The target was an HPr-family phosphocarrier protein from Oscillospiraceae, with this sequence: MLSTLRVMGGGEMVSEEVTVLNLLGLHARPIAKLVKTLSGSGDSVSLWKGDHSADAKDIYQIMMLDAKCGDQLKVCVDGPDESKTLETVVELFRAKFNET

The starting design was a 90-residue helical minibinder: SREEDEAILRRLGGIPKAAPLLRRMFEIAAAIKTPEDARRSAAELARLAAEFQRELPEGPFDLSTEEGEDFVSTVLDKVFASLRKQLAKQ

Predicted complex (target, then binder):
């Protein structure tokens, strides 16, 4: 008789759409804040602008999205704390990265 | 603008290695005119940016203070502007 141990991570990935609300968009400062916030997470986090994706832990990939104020992005998180990590990222966008 | 670039470089005049690195990055960025230029320059530009950040003293030039965040943000945005523009065309 065999039993399969299942590693209980976040299960399915989670995602949510966010809007870039800060006037300067995803320029280097908000990108650095996002990467810094995620640096302690074991979750996989990606940002999608249409068909273009970026690893949310990589400053240069996020800069390449060229996300401007008013752009909509999809945040995808997969990992052991995916719901909490997603909520954290969404709140950074909602708070406009503490910028105007 | 060229005036903004020179103002930034002037702030770095007391840090021997930082200004030459940034000047090189501005030169590379200014030479990016096509998506192919951008692809050829991306790795070198990123490598120079990492080296530049390592040469900066703590405080007004790093992410530990608001002034430093503003400085680093401004520099990285200017350095990568042309690259981002050209790569977005693909």
């Amino acid at each position: 008789m065999l039993s399969t141990l299942r590693v209980m991570g976040g299960g399915e990935m989670v995602s949510e759409e966010v809007t870039v609300l800060n006037l300067l968009g995803l320029h280097a400062r908000p990108i650095a804040k996002l990467v810094k916030t995620l640096s302690g997470s074991g979750d996989s986090v990606s940002l999608w602008k249409g068909d273009h994706s970026a690893d949310a832990k990589d400053i240069y990939q996020i800069m390449m999205l060229d996300a401007k104020c008013g752009d909509q992005l999809k945040v995808c998180v997969d990992g052991p704390d995916e719901s909490k990590t997603l909520e954290t990222v969404v709140e950074l966008f909602r708070a406009k990265f503490n910028e105007t | 603008s060229r005036e903004e670039d020179e103002a930034i470089l002037r702030r770095l005049g007391g840090i021997p290695k930082a200004a030459p690195l940034l000047r090189r990055m501005f030169e590379i960025a200014a030479a990016i005119k096509t998506p192919e230029d951008a692809r050829r320059s991306a790795a070198e530009l990123a490598r120079l940016a990492a080296e530049f950040q390592r040469e900066l003293p703590e405080g007004p030039f790093d992410l530990s203070t608001e002034e430093g965040e503003d400085f680093v943000s401004t520099v990285l945005d200017k350095v990568f502007a042309s690259l981002r523009k050209q790569l977005a065309k693909q």

The site on the target comprised the helical residues A28, R29, V35, I59, Y60, M63 and M64, together with H27, K57, D58 and D66 in loops. All structures and binding effects described here came from computation, and none should be taken as an experimental result.

The starting design met this surface mainly through helix 4. At one end, binder E69 and D70 formed salt bridges with target R29, while S73 lay against that arginine and hydrogen-bonded to its backbone. Further along, binder L76 touched target A28, and D77 hydrogen-bonded to H27 and the A28 backbone. Binder F80, L83 and L87 covered the hydrophobic patch of target Y60, M63 and M64, with R84 reaching D66 at its edge. From helix 3, binder A46 rested against target Y60. Each new design was made from, and compared with, the best one so far, which I call the working design.

The modeled complex suggested that D77->S greatly loosened binding relative to the starting design. The aspartate had hydrogen-bonded to target H27 and the backbone of A28, and with serine the binder could not be placed with confidence. Serine is shorter and uncharged, so it probably could not reproduce the carboxylate's hold on these neighboring groups.

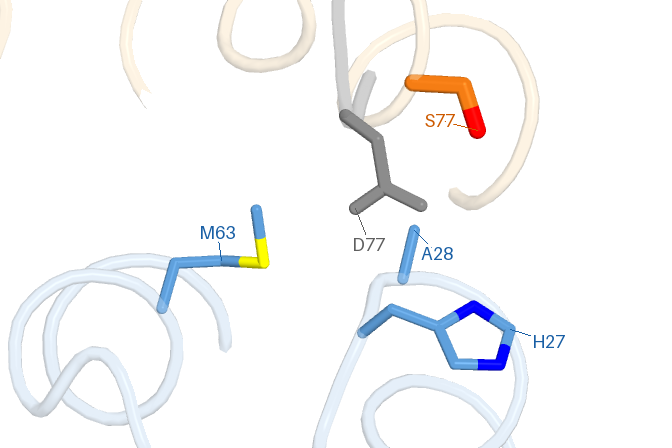
Binder D77->S near target H27, A28 and M63, with the old side chain in gray, the new one in orange and target residues in blue. These views use one predicted model apiece and draw its polar contacts as dashes; a bond that most other predictions lack is treated as absent in the text.

With F80->L, the predicted interface was much worse than that of the working design. The phenylalanine had lain against target Y60 and M63, whereas the leucine variant gave no reliable binding geometry. Since leucine is also hydrophobic, the patch seemed to need something more, perhaps the size and flat face of an aromatic ring.

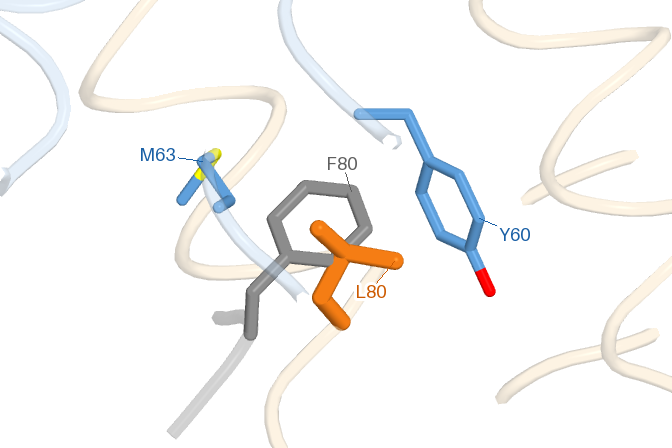
Binder F80->L beside target Y60 and M63.

E66->A appeared to impair binding in the model. Binder E66, on helix 4, had only grazed target R29, yet the alanine variant had no dependable pose. So light a contact hardly accounted for this, although the glutamate may have added to the negative charge around the arginine.

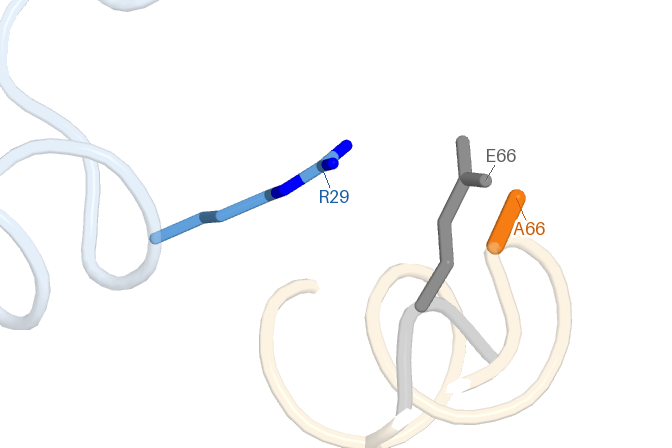
Binder E66->A near target R29.

The R40->A variant was predicted to bind about as well as the working design. Neither side chain at this helix 3 position touched the target consistently. Elsewhere, binder E69 exchanged its salt bridge with target R29 for one with K36, and S73 lost its hydrogen bond to the R29 backbone. Binder L63 gained a backbone hydrogen bond with target K36, and L76 met I59. These changes may have offset one another, and the substitution was not carried forward.

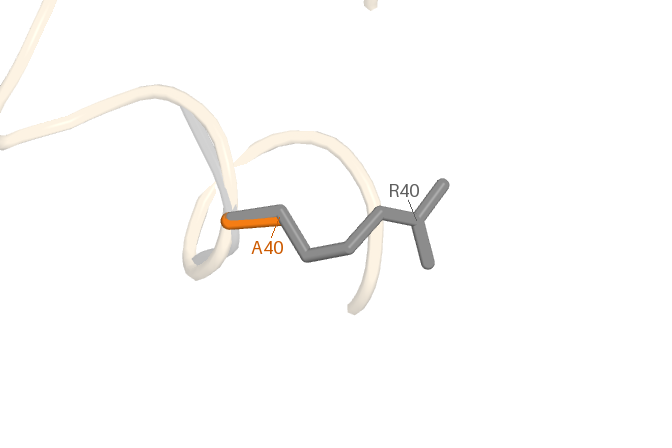
Binder R40->A, with no target residue close enough to be drawn.

For S73->W, the computed verdict was unfavorable. The serine had fitted against target R29 and hydrogen-bonded to its backbone, but with tryptophan the placement of the binder became uncertain. A large indole probably found too little room where the helix ran so close to the target's main chain.

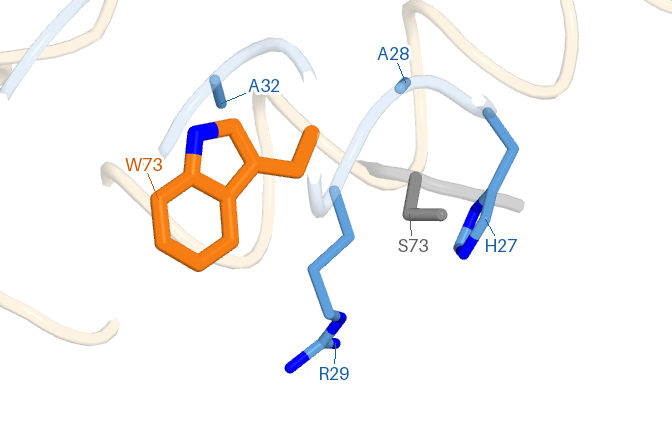
Binder S73->W among target H27, A28, R29 and A32.

Modeling suggested that D77->I made binding far looser. No convincing complex emerged, and the isoleucine side chain had no means of replacing the aspartate's hydrogen bonds to target H27 and A28. With both a small polar residue and a branched hydrophobic one faring badly, the likeliest requirement here was the carboxylate itself.

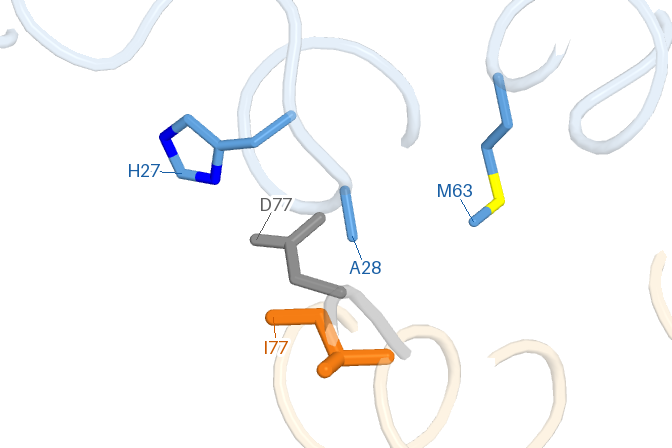
Binder D77->I near target H27, A28 and M63.

The interface predicted for E66->I was poorer than the working design's. As with alanine, the glancing contact with target R29 gave way to a pose that could not be trusted. Restoring bulk did not help, which was consistent with a role for the glutamate's charge, although isoleucine's lower helix propensity could have contributed too.

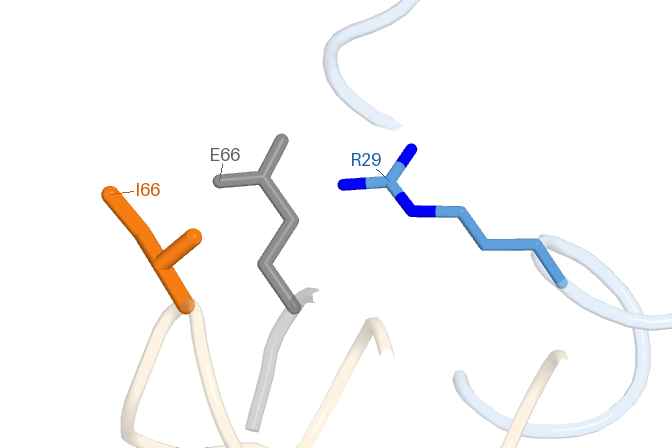
Binder E66->I near target R29.

E69->D appeared to impair predicted binding severely. The glutamate had formed a salt bridge with target R29, and the aspartate variant had no well-defined position on the target. The charge was unchanged and only a methylene was missing, so I took reach to be the probable problem, though aspartate is also less comfortable within a helix.

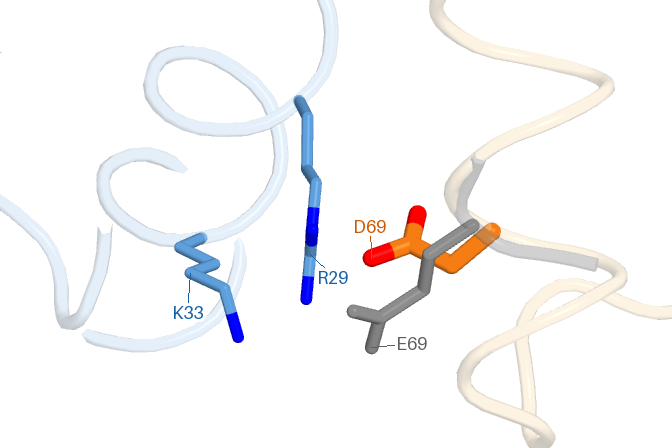
Binder E69->D near target R29 and K33.

The R84->T variant was computed to be a much weaker binder. The arginine had lain along target M63, hydrogen-bonded to the backbones of L26 and M63, and paired with D66. With threonine, the model found no credible pose. A short, neutral side chain presumably could neither cover the methionine nor deliver a positive charge to the polar groups beyond it.

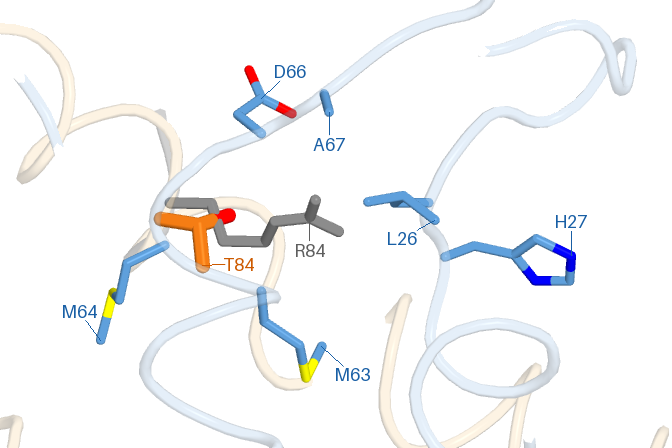
Binder R84->T near target L26, M63, M64 and D66.

The modeled verdict on A50->R was strongly favorable. On helix 3, the alanine had scarcely reached target Y60, whereas the arginine lay against that ring and formed a salt bridge with target D58. Binder Q53 also gained a hydrogen bond to Y60, L76 came against the same tyrosine, and A42 met target M64. The long, positive side chain seemed to give helix 3 an anchor of its own by engaging a previously unused acid. This became the working design.

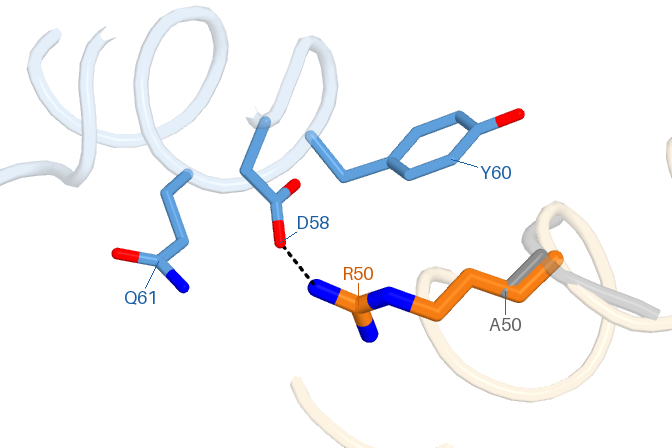
Binder A50->R beside target D58, Y60 and Q61.

The modeled complex indicated that P57->L loosened binding relative to the new working design. The proline, in the loop after helix 3, had made no lasting contact, and the leucine reached target K36. Binder R50 also settled against target D58, and Q53 hydrogen-bonded to the backbones of target K57 and I59. However, binder A49 and R50 lost their packing with Y60, and A42 left M64. Those losses, or the loss of proline's rigidity, may have outweighed the gains.

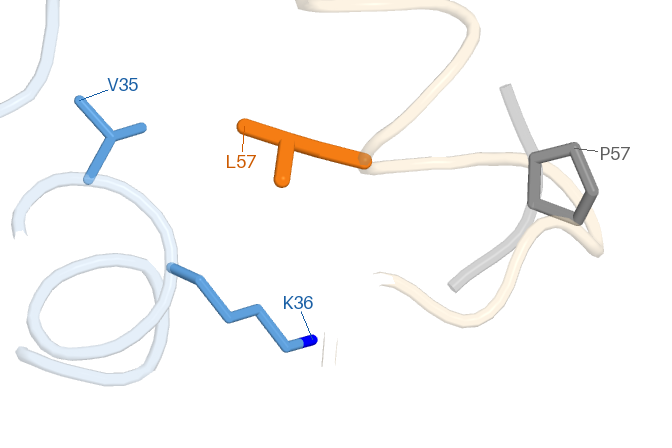
Binder P57->L near target V35 and K36.

With L56->M, the predicted interface was far poorer. Neither residue at this loop position engaged the target steadily, but binder A42 lost contact with target M64, and L76 with Y60. The effect was presumably indirect. The leucine may have helped hold the binder's helices in register in a way that the more flexible methionine did not.

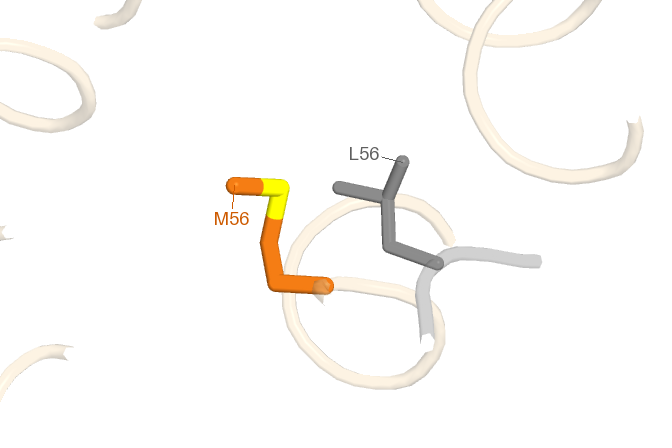
Binder L56->M, with no target residue near enough to show.

D70->E appeared to weaken binding in the prediction. The glutamate kept the aspartate's salt bridge to target R29 and even added packing against it, so the contacts did not explain the result. Possibly the shorter acid already had the ideal reach, and the extra methylene only added flexibility.

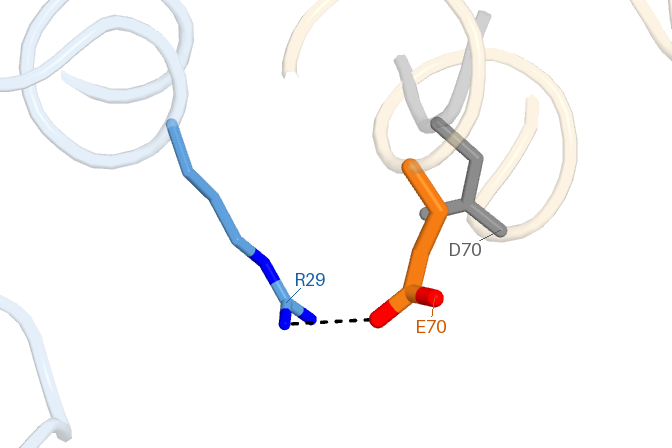
Binder D70->E beside target R29.

The E55->Q variant was predicted to bind less well than the working design. At the end of helix 3, neither the acid nor the amide made a persistent contact with the target. Removing the charge might have altered electrostatics within the binder, but the interface offered no explanation.

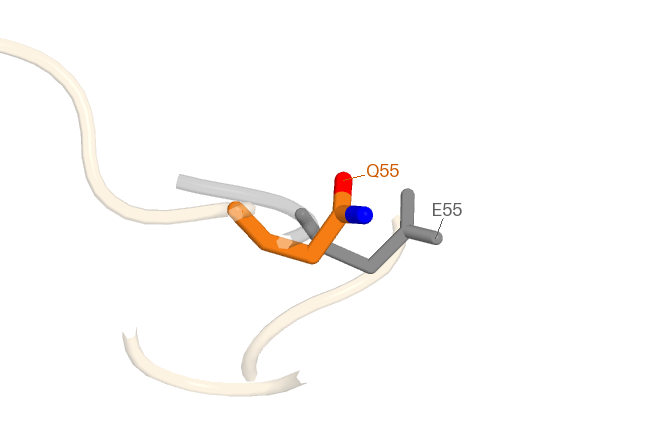
Binder E55->Q, with no target residue within drawing range.

A19->T was judged detrimental to modeled binding. This helix 2 position stayed clear of the target with either side chain, although binder R84 lost its packing against target D66. Threonine is beta-branched and suits a helix less well than alanine, so a small disturbance may have passed through the fold.

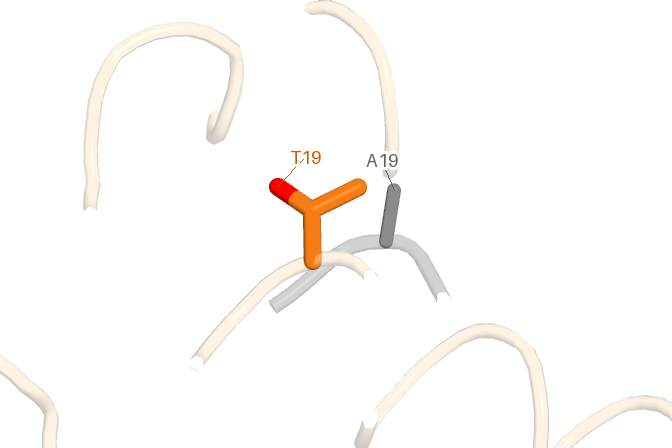
Binder A19->T, with no target residue close enough to appear.

The model suggested that A43->E loosened binding. Although on helix 3, neither the alanine nor the glutamate held a contact with the target, and no contacts changed elsewhere. The cause of the decline remained unclear.

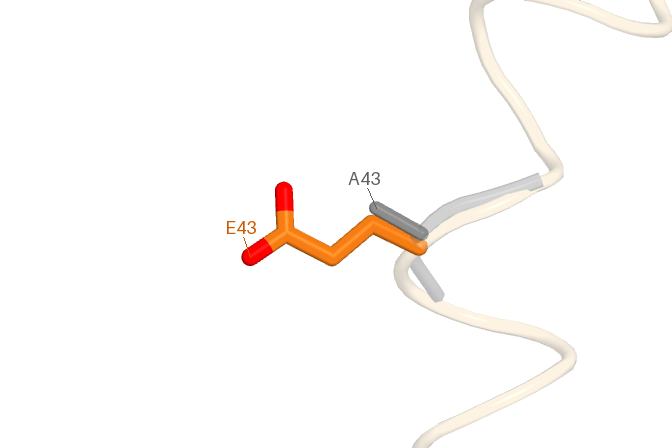
Binder A43->E, with no target residue near enough to be drawn.

For R50->H, the computed interface was much worse than the working design's. The arginine had paired with target D58 and lain against Y60, and with histidine the model no longer settled on a pose. Histidine is shorter and mostly neutral. Together with the earlier alanine, it pointed to length and positive charge as the useful properties at this position.

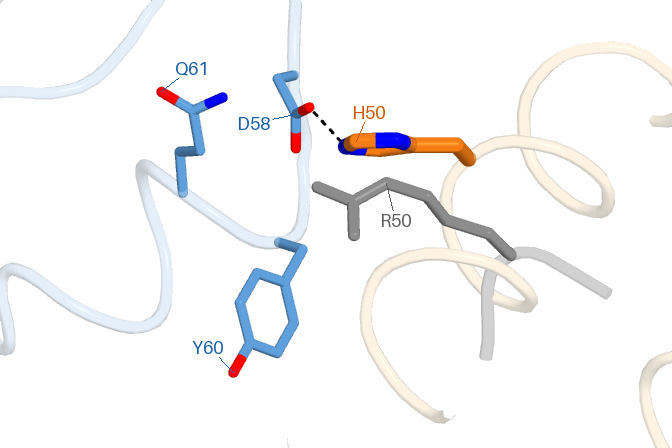
Binder R50->H beside target D58, Y60 and Q61.

A30->L appeared to improve predicted binding. Neither residue at this helix 2 position contacted the target steadily, but the pose shifted. Binder Q53 gave up its hydrogen bond to target Y60, bonded instead to the backbones of K57 and I59, and packed against I59. Binder R50 came off Y60, and A42 off M64. The leucine may have adjusted how the helices sat together. Similar Q53 hydrogen bonds had accompanied the unfavorable P57->L substitution, so they could not by themselves explain the gain. This variant became the working design.

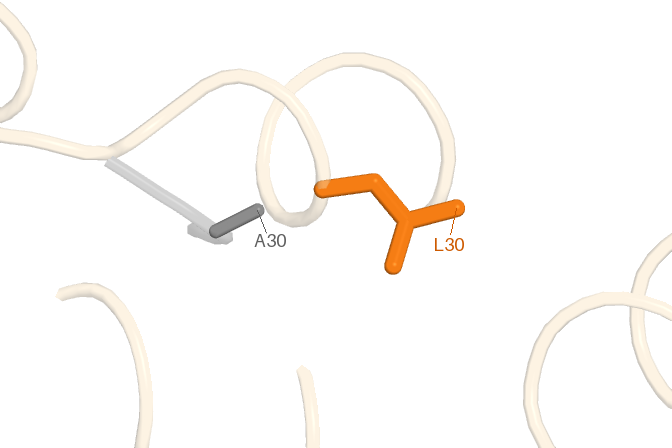
Binder A30->L, with no target residue close enough to show.

The best design overall thus carried A30->L/A50->R. It had a confidently modeled interface and was predicted to bind far better than the starting design.

Its sequence was: SREEDEAILRRLGGIPKAAPLLRRMFEIALAIKTPEDARRSAAELARLAREFQRELPEGPFDLSTEEGEDFVSTVLDKVFASLRKQLAKQ

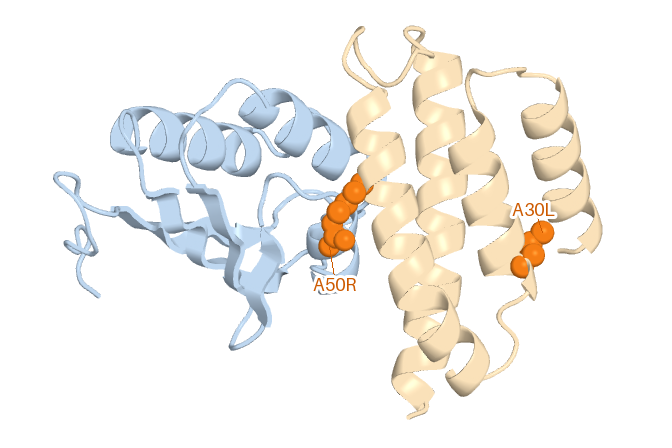
The whole final complex, with the target in pale blue, the binder in pale orange and the side chains that differ from the start as orange spheres.

Taken together, the predictions favored a binder that covered the target's hydrophobic patch and matched the charges around it. Along helix 4, that meant an aromatic F80 against target Y60, M63 and M64, aspartate at 77 for target H27 and the A28 backbone, and a long, positive R84 for target D66 and the M63 backbone. Target R29 was best served by a small polar residue at binder position 73 and by acids of particular lengths, glutamate at 69 and aspartate at 70, with E66 nearby. On helix 3, the predictions favored arginine at 50 to pair with target D58. Binder A46, Q53, L76 and L83 completed the final interface, with Q53 against target V35, K57 and I59, but these positions were never varied.

The predictions argued against shortening or neutralizing the charged anchors, lengthening D70, trading the ring at 80 for leucine, or putting bulk at 73. Positions away from the target also needed care. Leucine was favored at 30 and alanine tolerated at 40, but binder A19, A43, E55, L56 and P57 each did better than the replacement tried, and neither a conservative substitution nor an added contact guaranteed better predicted binding.